# Shaping a nanobody against a Ruminococcus DUF4177 protein

An arginine sits in a loop of our target, the DUF4177 domain-containing protein from Ruminococcus, with a tryptophan of the starting nanobody resting against it. The rest of the site spans loops, strands and helix.

Target sequence: MKYIYVKARKKLSGSFYIKSREGELRPREVIDKMAEQGYRYVGHVPVYIGVQGALEEYDMIFEECGKQ

Starting nanobody: EVQLVESGGGVVQPGGSLRLSCAASGFTFSDYTMSWVRQAPGKGPEWVSSIGPGGRATLYADSVKGRFTISRDNSKNTLYLQMNSLRPEDTALYYCARDSEKNGLDYDGTSFDHSSQGTLVTVSS

This is the structural model for those sequences.
């Protein structure tokens, strides 16, 4: 079983987004889009903690399970 | 060295079908999301489809949903794009690309670190 990771990044405003060729997606939008394509959201893992202890980047974790 | 070599392009009438292939070497193919990208004459690159490392989950641009099918054979290190119901607006240079991150999936279309040269698909009567 392999997981698939989608990187979420922090905006200057403090909210998180996913880069897309059509702009910025919200994490909830990515969860819904991935669900439509047969991915299940599992959770997230911190990737980068800034010098002040704030989360700056995390990976969204999806299970590639299709219709089993 | 990472290499991606595509084939299967050509001239086809509207409504026709083509199957593109992309042979991969120089990396662990089964660890990477792979994508097809196209570039029509005088236009910028347009993401077409992506397929995850295991080959079970797929993503499609709205413009090709229901007509194109992405697939991969990890035992042969090969990526495929089956293109059905082709239209003149599908005319473009098609190339395959590897995601820059192992086991990553990227909506950005700018996260590819390697791409093939491209094969021309022309849809005209």
């Amino acid at each position: 079983m392999k997981y698939i990771y989608v990187k979420a990044r922090k905006k200057l405003s403090g909210s998180f987004y996913i880069k897309s060729r059509e702009g910025e997606l919200r994490p909830r939008e990515v969860i819904d889009k991935m669900a439509e394509q047969g991915y299940r959201y599992v959770g997230h893992v911190p990737v980068y903690i800034g010098v002040q202890g704030a989360l700056e980047e995390y990976d969204m974790i999806f299970e590639e399970c299709g219709k089993q | 060295e990472v290499q991606l070599v595509e084939s299967g392009g050509g001239v086809v009438q509207p409504g026709g079908s083509l199957r593109l292939s992309c042979a991969a070497s120089g990396f662990t193919f089964s660890d990477y999301t792979m994508s097809w990208v196209r570039q029509a004459p005088g236009k910028g690159p347009e993401w077409v489809s992506s397929i995850g490392p295991g080959g079970r989950a797929t993503l499609y641009a709205d413009s090709v949903k229901g007509r194109f099918t992405i697939s991969r054979d990890n035992s042969k290190n090969t990526l495929y794009l089956q293109m059905n119901s082709l239209r003149p607006e599908d005319t473009a240079l098609y190339y395959c690309a590897r995601d820059s991150e192992k086991n990553g999936l990227d909506y950005d279309g700018t996260s590819f670190d390697h791409s093939s040269q491209g094969t021309l698909v022309t849809v005209s009567s």

All structures and binding effects here are computed estimates that still need testing at the bench. Residues are numbered sequentially along each chain, not by an antibody scheme. Each step makes substitutions in the best binder so far, called the reference.

## Step 1: Asp31→Tyr and Gly54→Phe

The binder's Asp31 forms a salt bridge with target Lys2, while Gly54 has no steady partner. Will aromatic rings at both positions let the binder engage more strongly?

Prediction: No, less strongly. The variant has no reliable modelled placement. Losing the charge pair may contribute, but the added bulk at 54 could too. The starting design remains the reference.

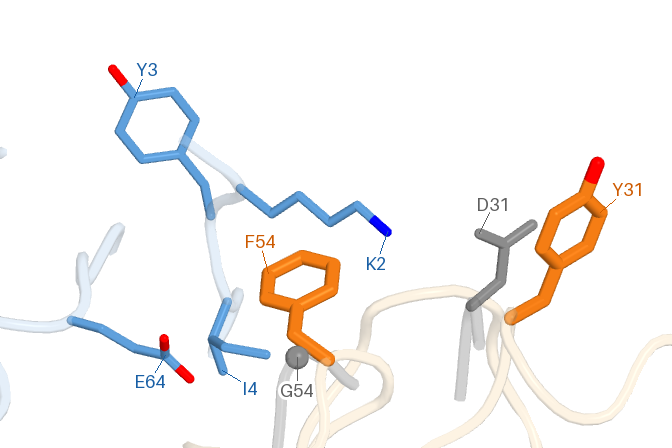
Asp31→Tyr and Gly54→Phe near target Lys2, Tyr3, Ile4 and Glu64, with old side chains gray, new ones orange and target residues blue. These views use one predicted model apiece and draw its polar contacts as dashes; a bond that most other predictions lack is treated as absent in the text.

## Step 2: Gly54→Arg and Asp108→Leu

Binder Gly54 makes no lasting contact, whereas Asp108 lies against target Lys19 and pairs with its charge. Which way do these substitutions shift affinity?

Prediction: Downward; affinity likely drops. No convincing complex emerges, so the cost could lie in the lost salt bridge, the new arginine or both. Neither substitution is kept.

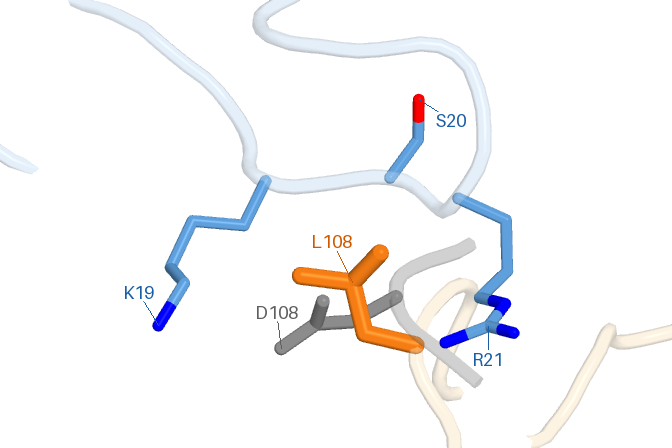
Asp108→Leu beside target Lys19, Ser20 and Arg21.

## Step 3: Ser30→Phe and Tyr107→Ile

Binder Ser30 hydrogen-bonds through its backbone to target Lys2. Binder Tyr107 nestles against the target's Ser20, Leu25, Val30 and Lys33 and shares a backbone hydrogen bond with Arg21. Does replacing both make the binder stick better?

Prediction: No, binding is expected to worsen. The new contacts are uncertain. Isoleucine may fill the ring's space poorly, though its effect cannot be separated from that of Phe30. The reference stands.

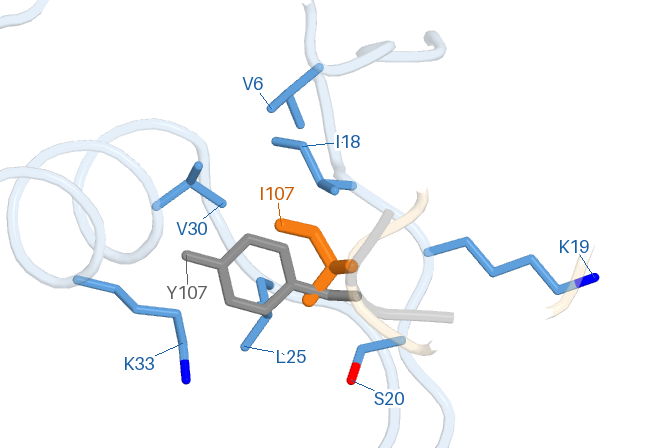
Tyr107→Ile among target Val6, Ile18, Ser20, Leu25, Val30 and Lys33.

## Step 4: Asn103→Gly and Gly104→Asn

The binder's Asn103 leans on target Tyr5, and their backbones are hydrogen-bonded. Binder Gly104 only grazes target Ile4 and Tyr5. Does swapping these neighbours help or hurt?

Prediction: It helps. Gly103 keeps the backbone bond without the side-chain packing, and Asn104 just brushes Tyr5. The contacts do not explain the gain, although moving the flexible glycine might ease the loop into shape. This becomes the reference.

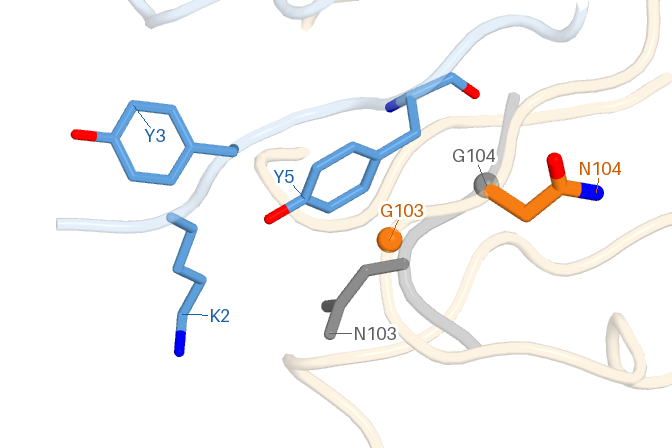
Asn103→Gly and Gly104→Asn beside target Lys2, Tyr3 and Tyr5.

## Step 5: Leu105→Arg

Binder Leu105 rests on the target's Ile4 and Met34, its backbone bonded to that of Tyr5. With arginine here as the only difference, would binding stay the same?

Prediction: No, it would likely fall sharply. No dependable bound arrangement appears, plausibly because a charged group is costly to bury against nonpolar side chains. Leucine stays.

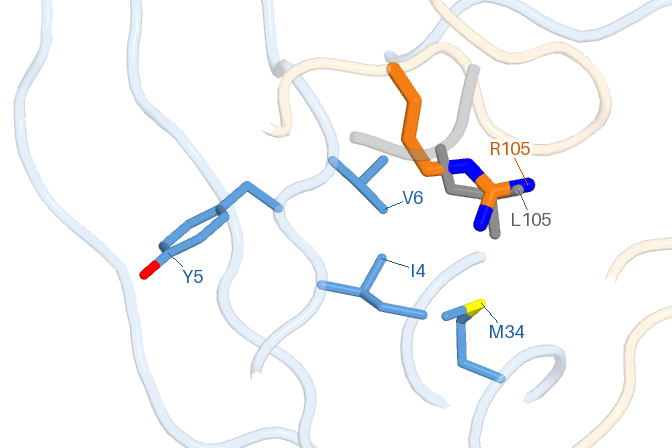
Leu105→Arg with target Ile4, Tyr5, Val6 and Met34.

## Step 6: Arg56→Glu

Binder Arg56 lies against target Tyr39, forms a salt bridge with Glu64 and hydrogen-bonds to the backbone of Cys65. Will glutamate give a stronger hold?

Prediction: No, a far weaker one is expected. The binder's position becomes uncertain. Reversing the charge probably turns attraction to Glu64 into repulsion, so Arg56 is retained.

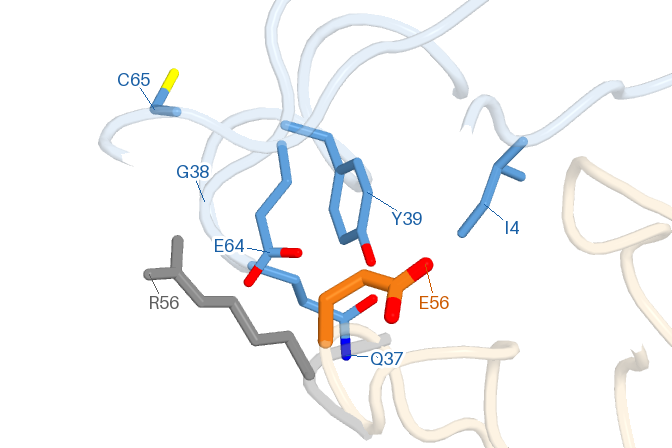
Arg56→Glu, overlaid on the earlier design's pose, near target Tyr39, Glu64 and Cys65.

## Step 7: Ala57→Ile and Gly103→Asn

Binder Ala57 skims the target's Ile4, Met34, Gln37 and Tyr39, and binder Gly103 bonds to the backbone of target Tyr5. Where does enlarging both send affinity?

Prediction: Downward; affinity likely falls. Ile57 presses on Met34, Gln37 and Tyr39, and Asn103 adds packing on Tyr5 to the backbone bond. However, binder Thr58 loses its backbone hydrogen bond to Gln37, suggesting that the extra bulk disturbs the fit nearby. Both substitutions are dropped.

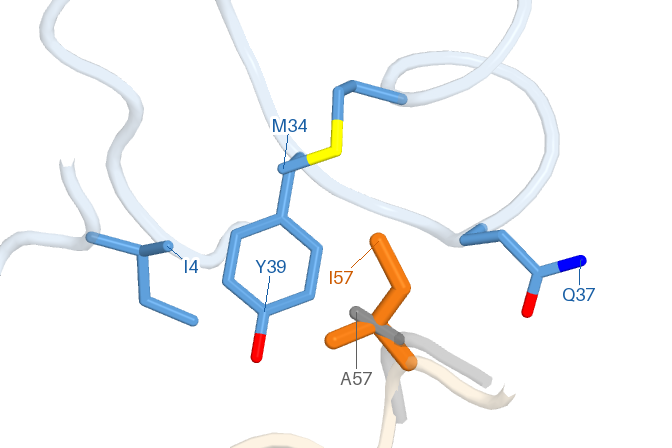
Ala57→Ile among target Ile4, Met34, Gln37 and Tyr39.

## Step 8: Tyr107→Phe and Asp108→Tyr

In the reference, Tyr107 contacts the target's Val6, Ile18, Ser20, Leu25, Val30 and Lys33, while Asp108 touches target Lys19 and Ser20. Is this pair of substitutions a help or a hindrance?

Prediction: A help. Phe107 keeps all those neighbours except Lys33. Tyr108 lies along Lys19, Ser20 and Arg21, with a backbone hydrogen bond to Arg21, and binder Lys65 gains a salt bridge to target Glu22. Phenylalanine may suit the mostly nonpolar pocket while tyrosine covers more of the loop, but neither can be credited alone. Both enter the reference.

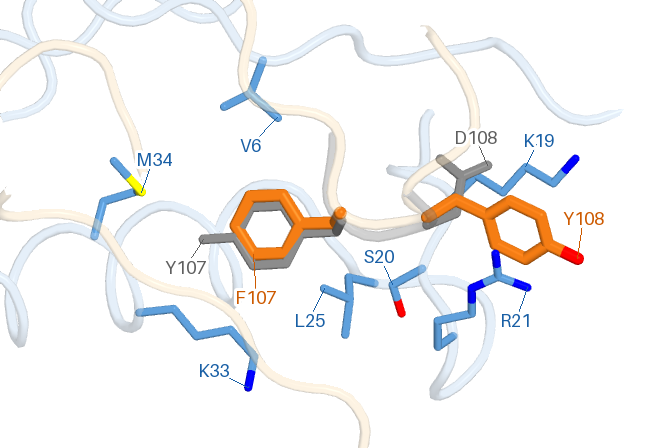
Tyr107→Phe and Asp108→Tyr with target Val6, Lys19, Ser20, Arg21, Leu25 and Lys33.

## Step 9: Leu105→Ile

Binder Leu105 still sits on target Ile4 and Met34 and pairs with the Tyr5 backbone. Does its isomer make the nanobody stick better?

Prediction: No, computed binding is much worse. The variant settles into no trustworthy position. Isoleucine is similarly greasy but branches closer to the backbone, so shape appears to matter as well as hydrophobicity. The reference is unchanged.

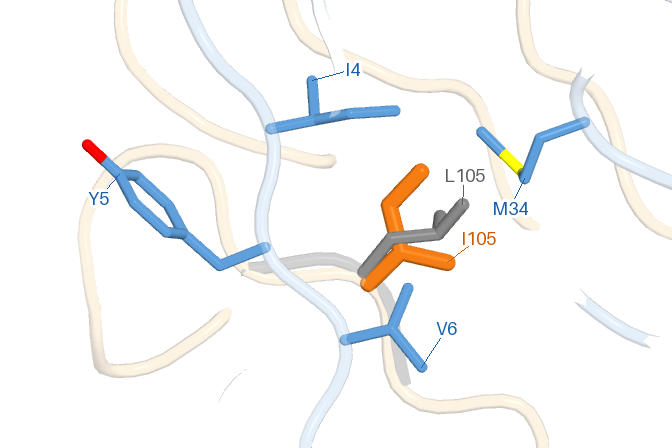
Leu105→Ile beside target Ile4, Tyr5, Val6 and Met34.

## Step 10: Thr110→Asn

The binder's Thr110 makes only glancing contact with target Arg21. Does asparagine help or hurt?

Prediction: It helps. Asn110 hardly touches Arg21 either, but binder Tyr108 gains a hydrogen bond to that arginine. The benefit may be indirect, with the loop presenting its tyrosine better. Asn110 is carried forward.

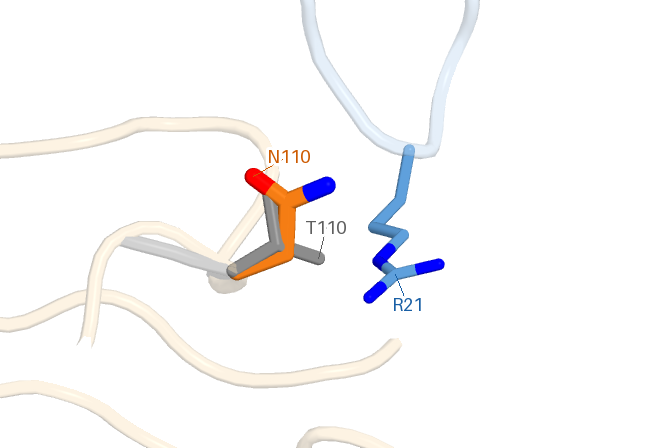
Thr110→Asn near target Arg21.

## Step 11: Phe107→His

Binder Phe107 is surrounded by the target's Val6, Ile18, Ser20, Leu25 and Val30. If only this ring changed to histidine, would binding hold steady?

Prediction: No, it would likely decrease steeply. There is no credible complex to inspect, but a smaller, polar ring is presumably a poor match for these mostly oily neighbours. Phe107 remains.

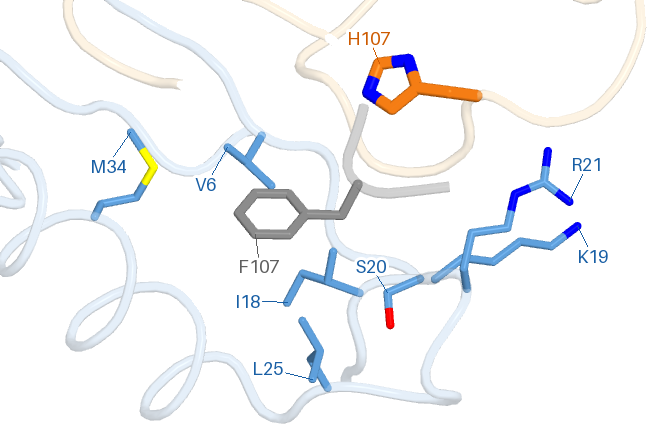
Phe107→His, overlaid on the earlier design's pose, among target Val6, Ile18, Ser20 and Leu25.

## Step 12: Gly103→Leu

Binder Gly103 meets target Tyr5 through a hydrogen bond between backbones. Will adding a leucine side chain strengthen the engagement?

Prediction: No, it is expected to weaken greatly. The bound geometry is unresolved. The loop may depend on glycine's small size or backbone freedom, consistent with both comparisons against asparagine. Glycine is kept.

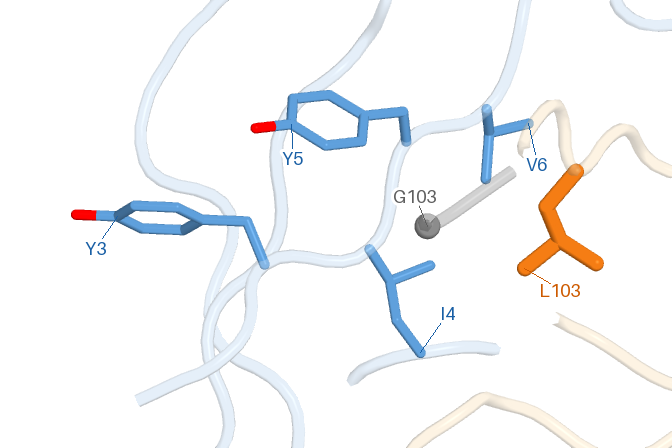
Gly103→Leu, overlaid on the earlier design's pose, beside target Tyr3, Ile4, Tyr5 and Val6.

## Step 13: Ala57→Gly and Tyr108→Phe

Binder Ala57 now rests on target Tyr39. Binder Tyr108 covers the target's Lys19, Ser20 and Arg21, hydrogen-bonding with Lys19 and Arg21. In which direction does trimming both move affinity?

Prediction: Downward, likely by a lot. No clear binding mode survives. Losing the tyrosine hydroxyl could cost a bond to Arg21, while glycine could loosen the contact with Tyr39. Their shares are unknown, and neither is adopted.

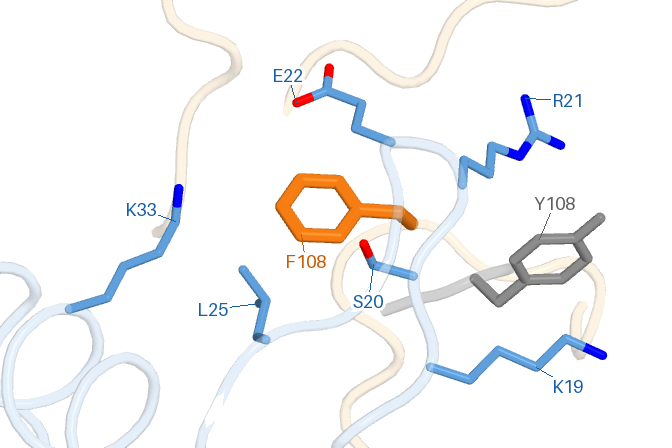
Tyr108→Phe near target Lys19, Ser20, Arg21 and Glu22.

## Step 14: Tyr108→Arg

The reference's Tyr108 stretches along the target loop from Lys19 to Arg21. Does arginine stick better there?

Prediction: No, modelled binding is worse. Arg108 still touches Lys19 and Ser20 and keeps the backbone bond to Arg21, but loses tyrosine's other interactions. It also brings a positive charge close to Lys19, so repulsion probably adds to the cost. Tyrosine stays.

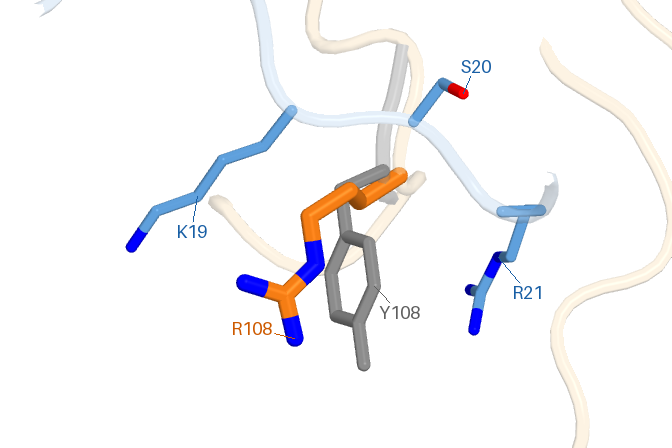
Tyr108→Arg with target Lys19, Ser20 and Arg21.

## Step 15: Gly103→Glu and Leu105→Phe

Both binder residues hydrogen-bond to the backbone of target Tyr5, and Leu105 also contacts target Ile4 and Met34. Do larger side chains help or hurt?

Prediction: They hurt badly. Those contacts all persist, Glu103 adds packing against Tyr5, and binder Phe107 reaches target Lys33. The contacts therefore do not account for the loss, though strain in the loop is possible. The reference holds.

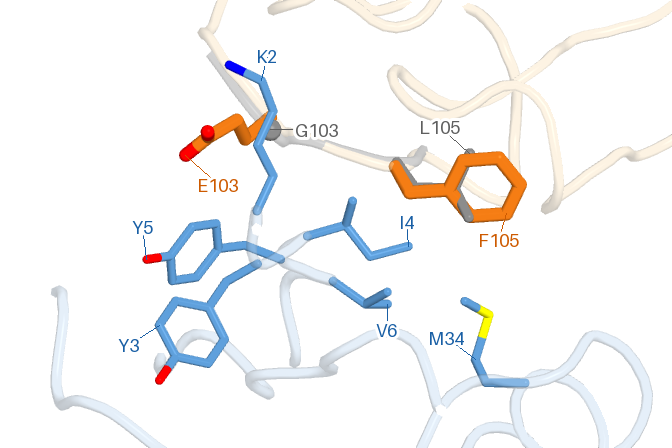
Gly103→Glu and Leu105→Phe near target Ile4, Tyr5, Val6 and Met34.

## Step 16: Ala57→Gln and Tyr108→Ser

Binder Ala57 touches target Tyr39, and binder Tyr108 spans target Lys19 to Arg21. With only these substitutions, would binding be unchanged?

Prediction: No, it would likely drop a long way. Gln57 leaves Tyr39 and merely brushes target Lys33, Met34 and Gln37. Ser108 keeps its backbone bond to Arg21 but no longer lies against it. Binder Phe107 gains a backbone bond to Arg21, while Arg56 and Thr58 lose their hydrogen bonds to target Gly38 and Gln37, respectively. Both patches seem to loosen, and the variant is set aside.

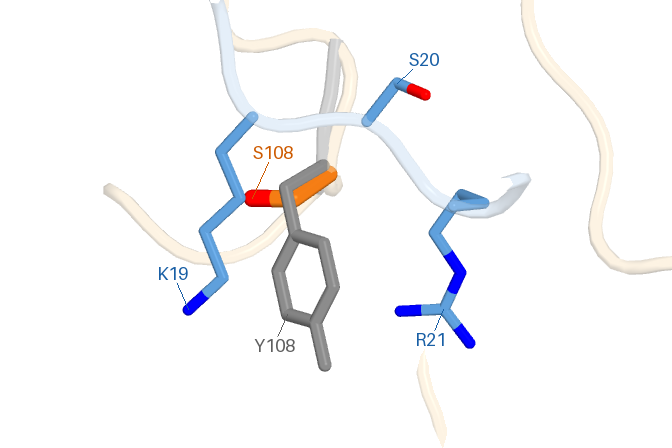
Tyr108→Ser beside target Lys19, Ser20 and Arg21.

## The resulting design

The best design comes from step 10 and carries Asn103→Gly, Gly104→Asn, Tyr107→Phe, Asp108→Tyr and Thr110→Asn. It is predicted to be far better than the start, with moderate confidence in its modelled interface.

Final nanobody: EVQLVESGGGVVQPGGSLRLSCAASGFTFSDYTMSWVRQAPGKGPEWVSSIGPGGRATLYADSVKGRFTISRDNSKNTLYLQMNSLRPEDTALYYCARDSEKGNLDFYGNSFDHSSQGTLVTVSS

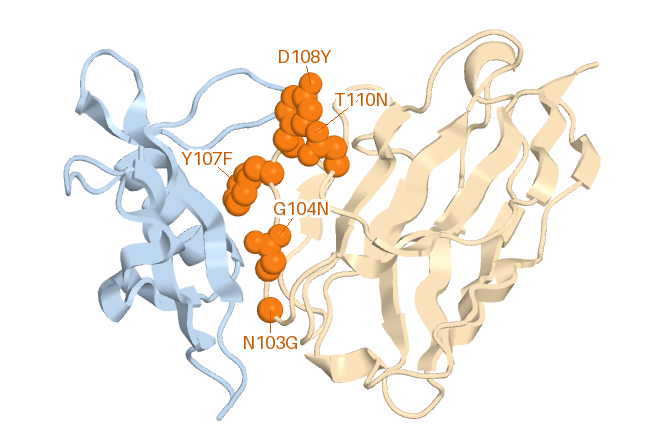
The whole final complex, with the target pale blue, the binder pale orange and side chains that differ from the start as orange spheres.

## What this target wants from a binder

The predictions favor a binder loop whose backbone pairs with target Tyr5 at positions 103 and 105. They prefer glycine at 103, alongside Asn104, and leucine at 105 against target Ile4 and Met34. At binder position 107 they favor a nonpolar aromatic ring for the target's Val6, Ile18, Leu25 and Val30. At 108 they favor tyrosine along target Lys19 to Arg21, apparently supported by binder Asn110.

Elsewhere, the preferred binder keeps a positive Arg56 facing target Glu64, a small Ala57 against target Tyr39 and an acidic Asp31 beside target Lys2, although positions 57 and 31 are varied only in combination with others.

The computed results argue against charge or altered branching at 105, bulk at 103, histidine at 107, an acid at 56 and a positive charge at 108. They also caution against adding contacts for their own sake, since a larger side chain can touch more of the target in a design that fares worse.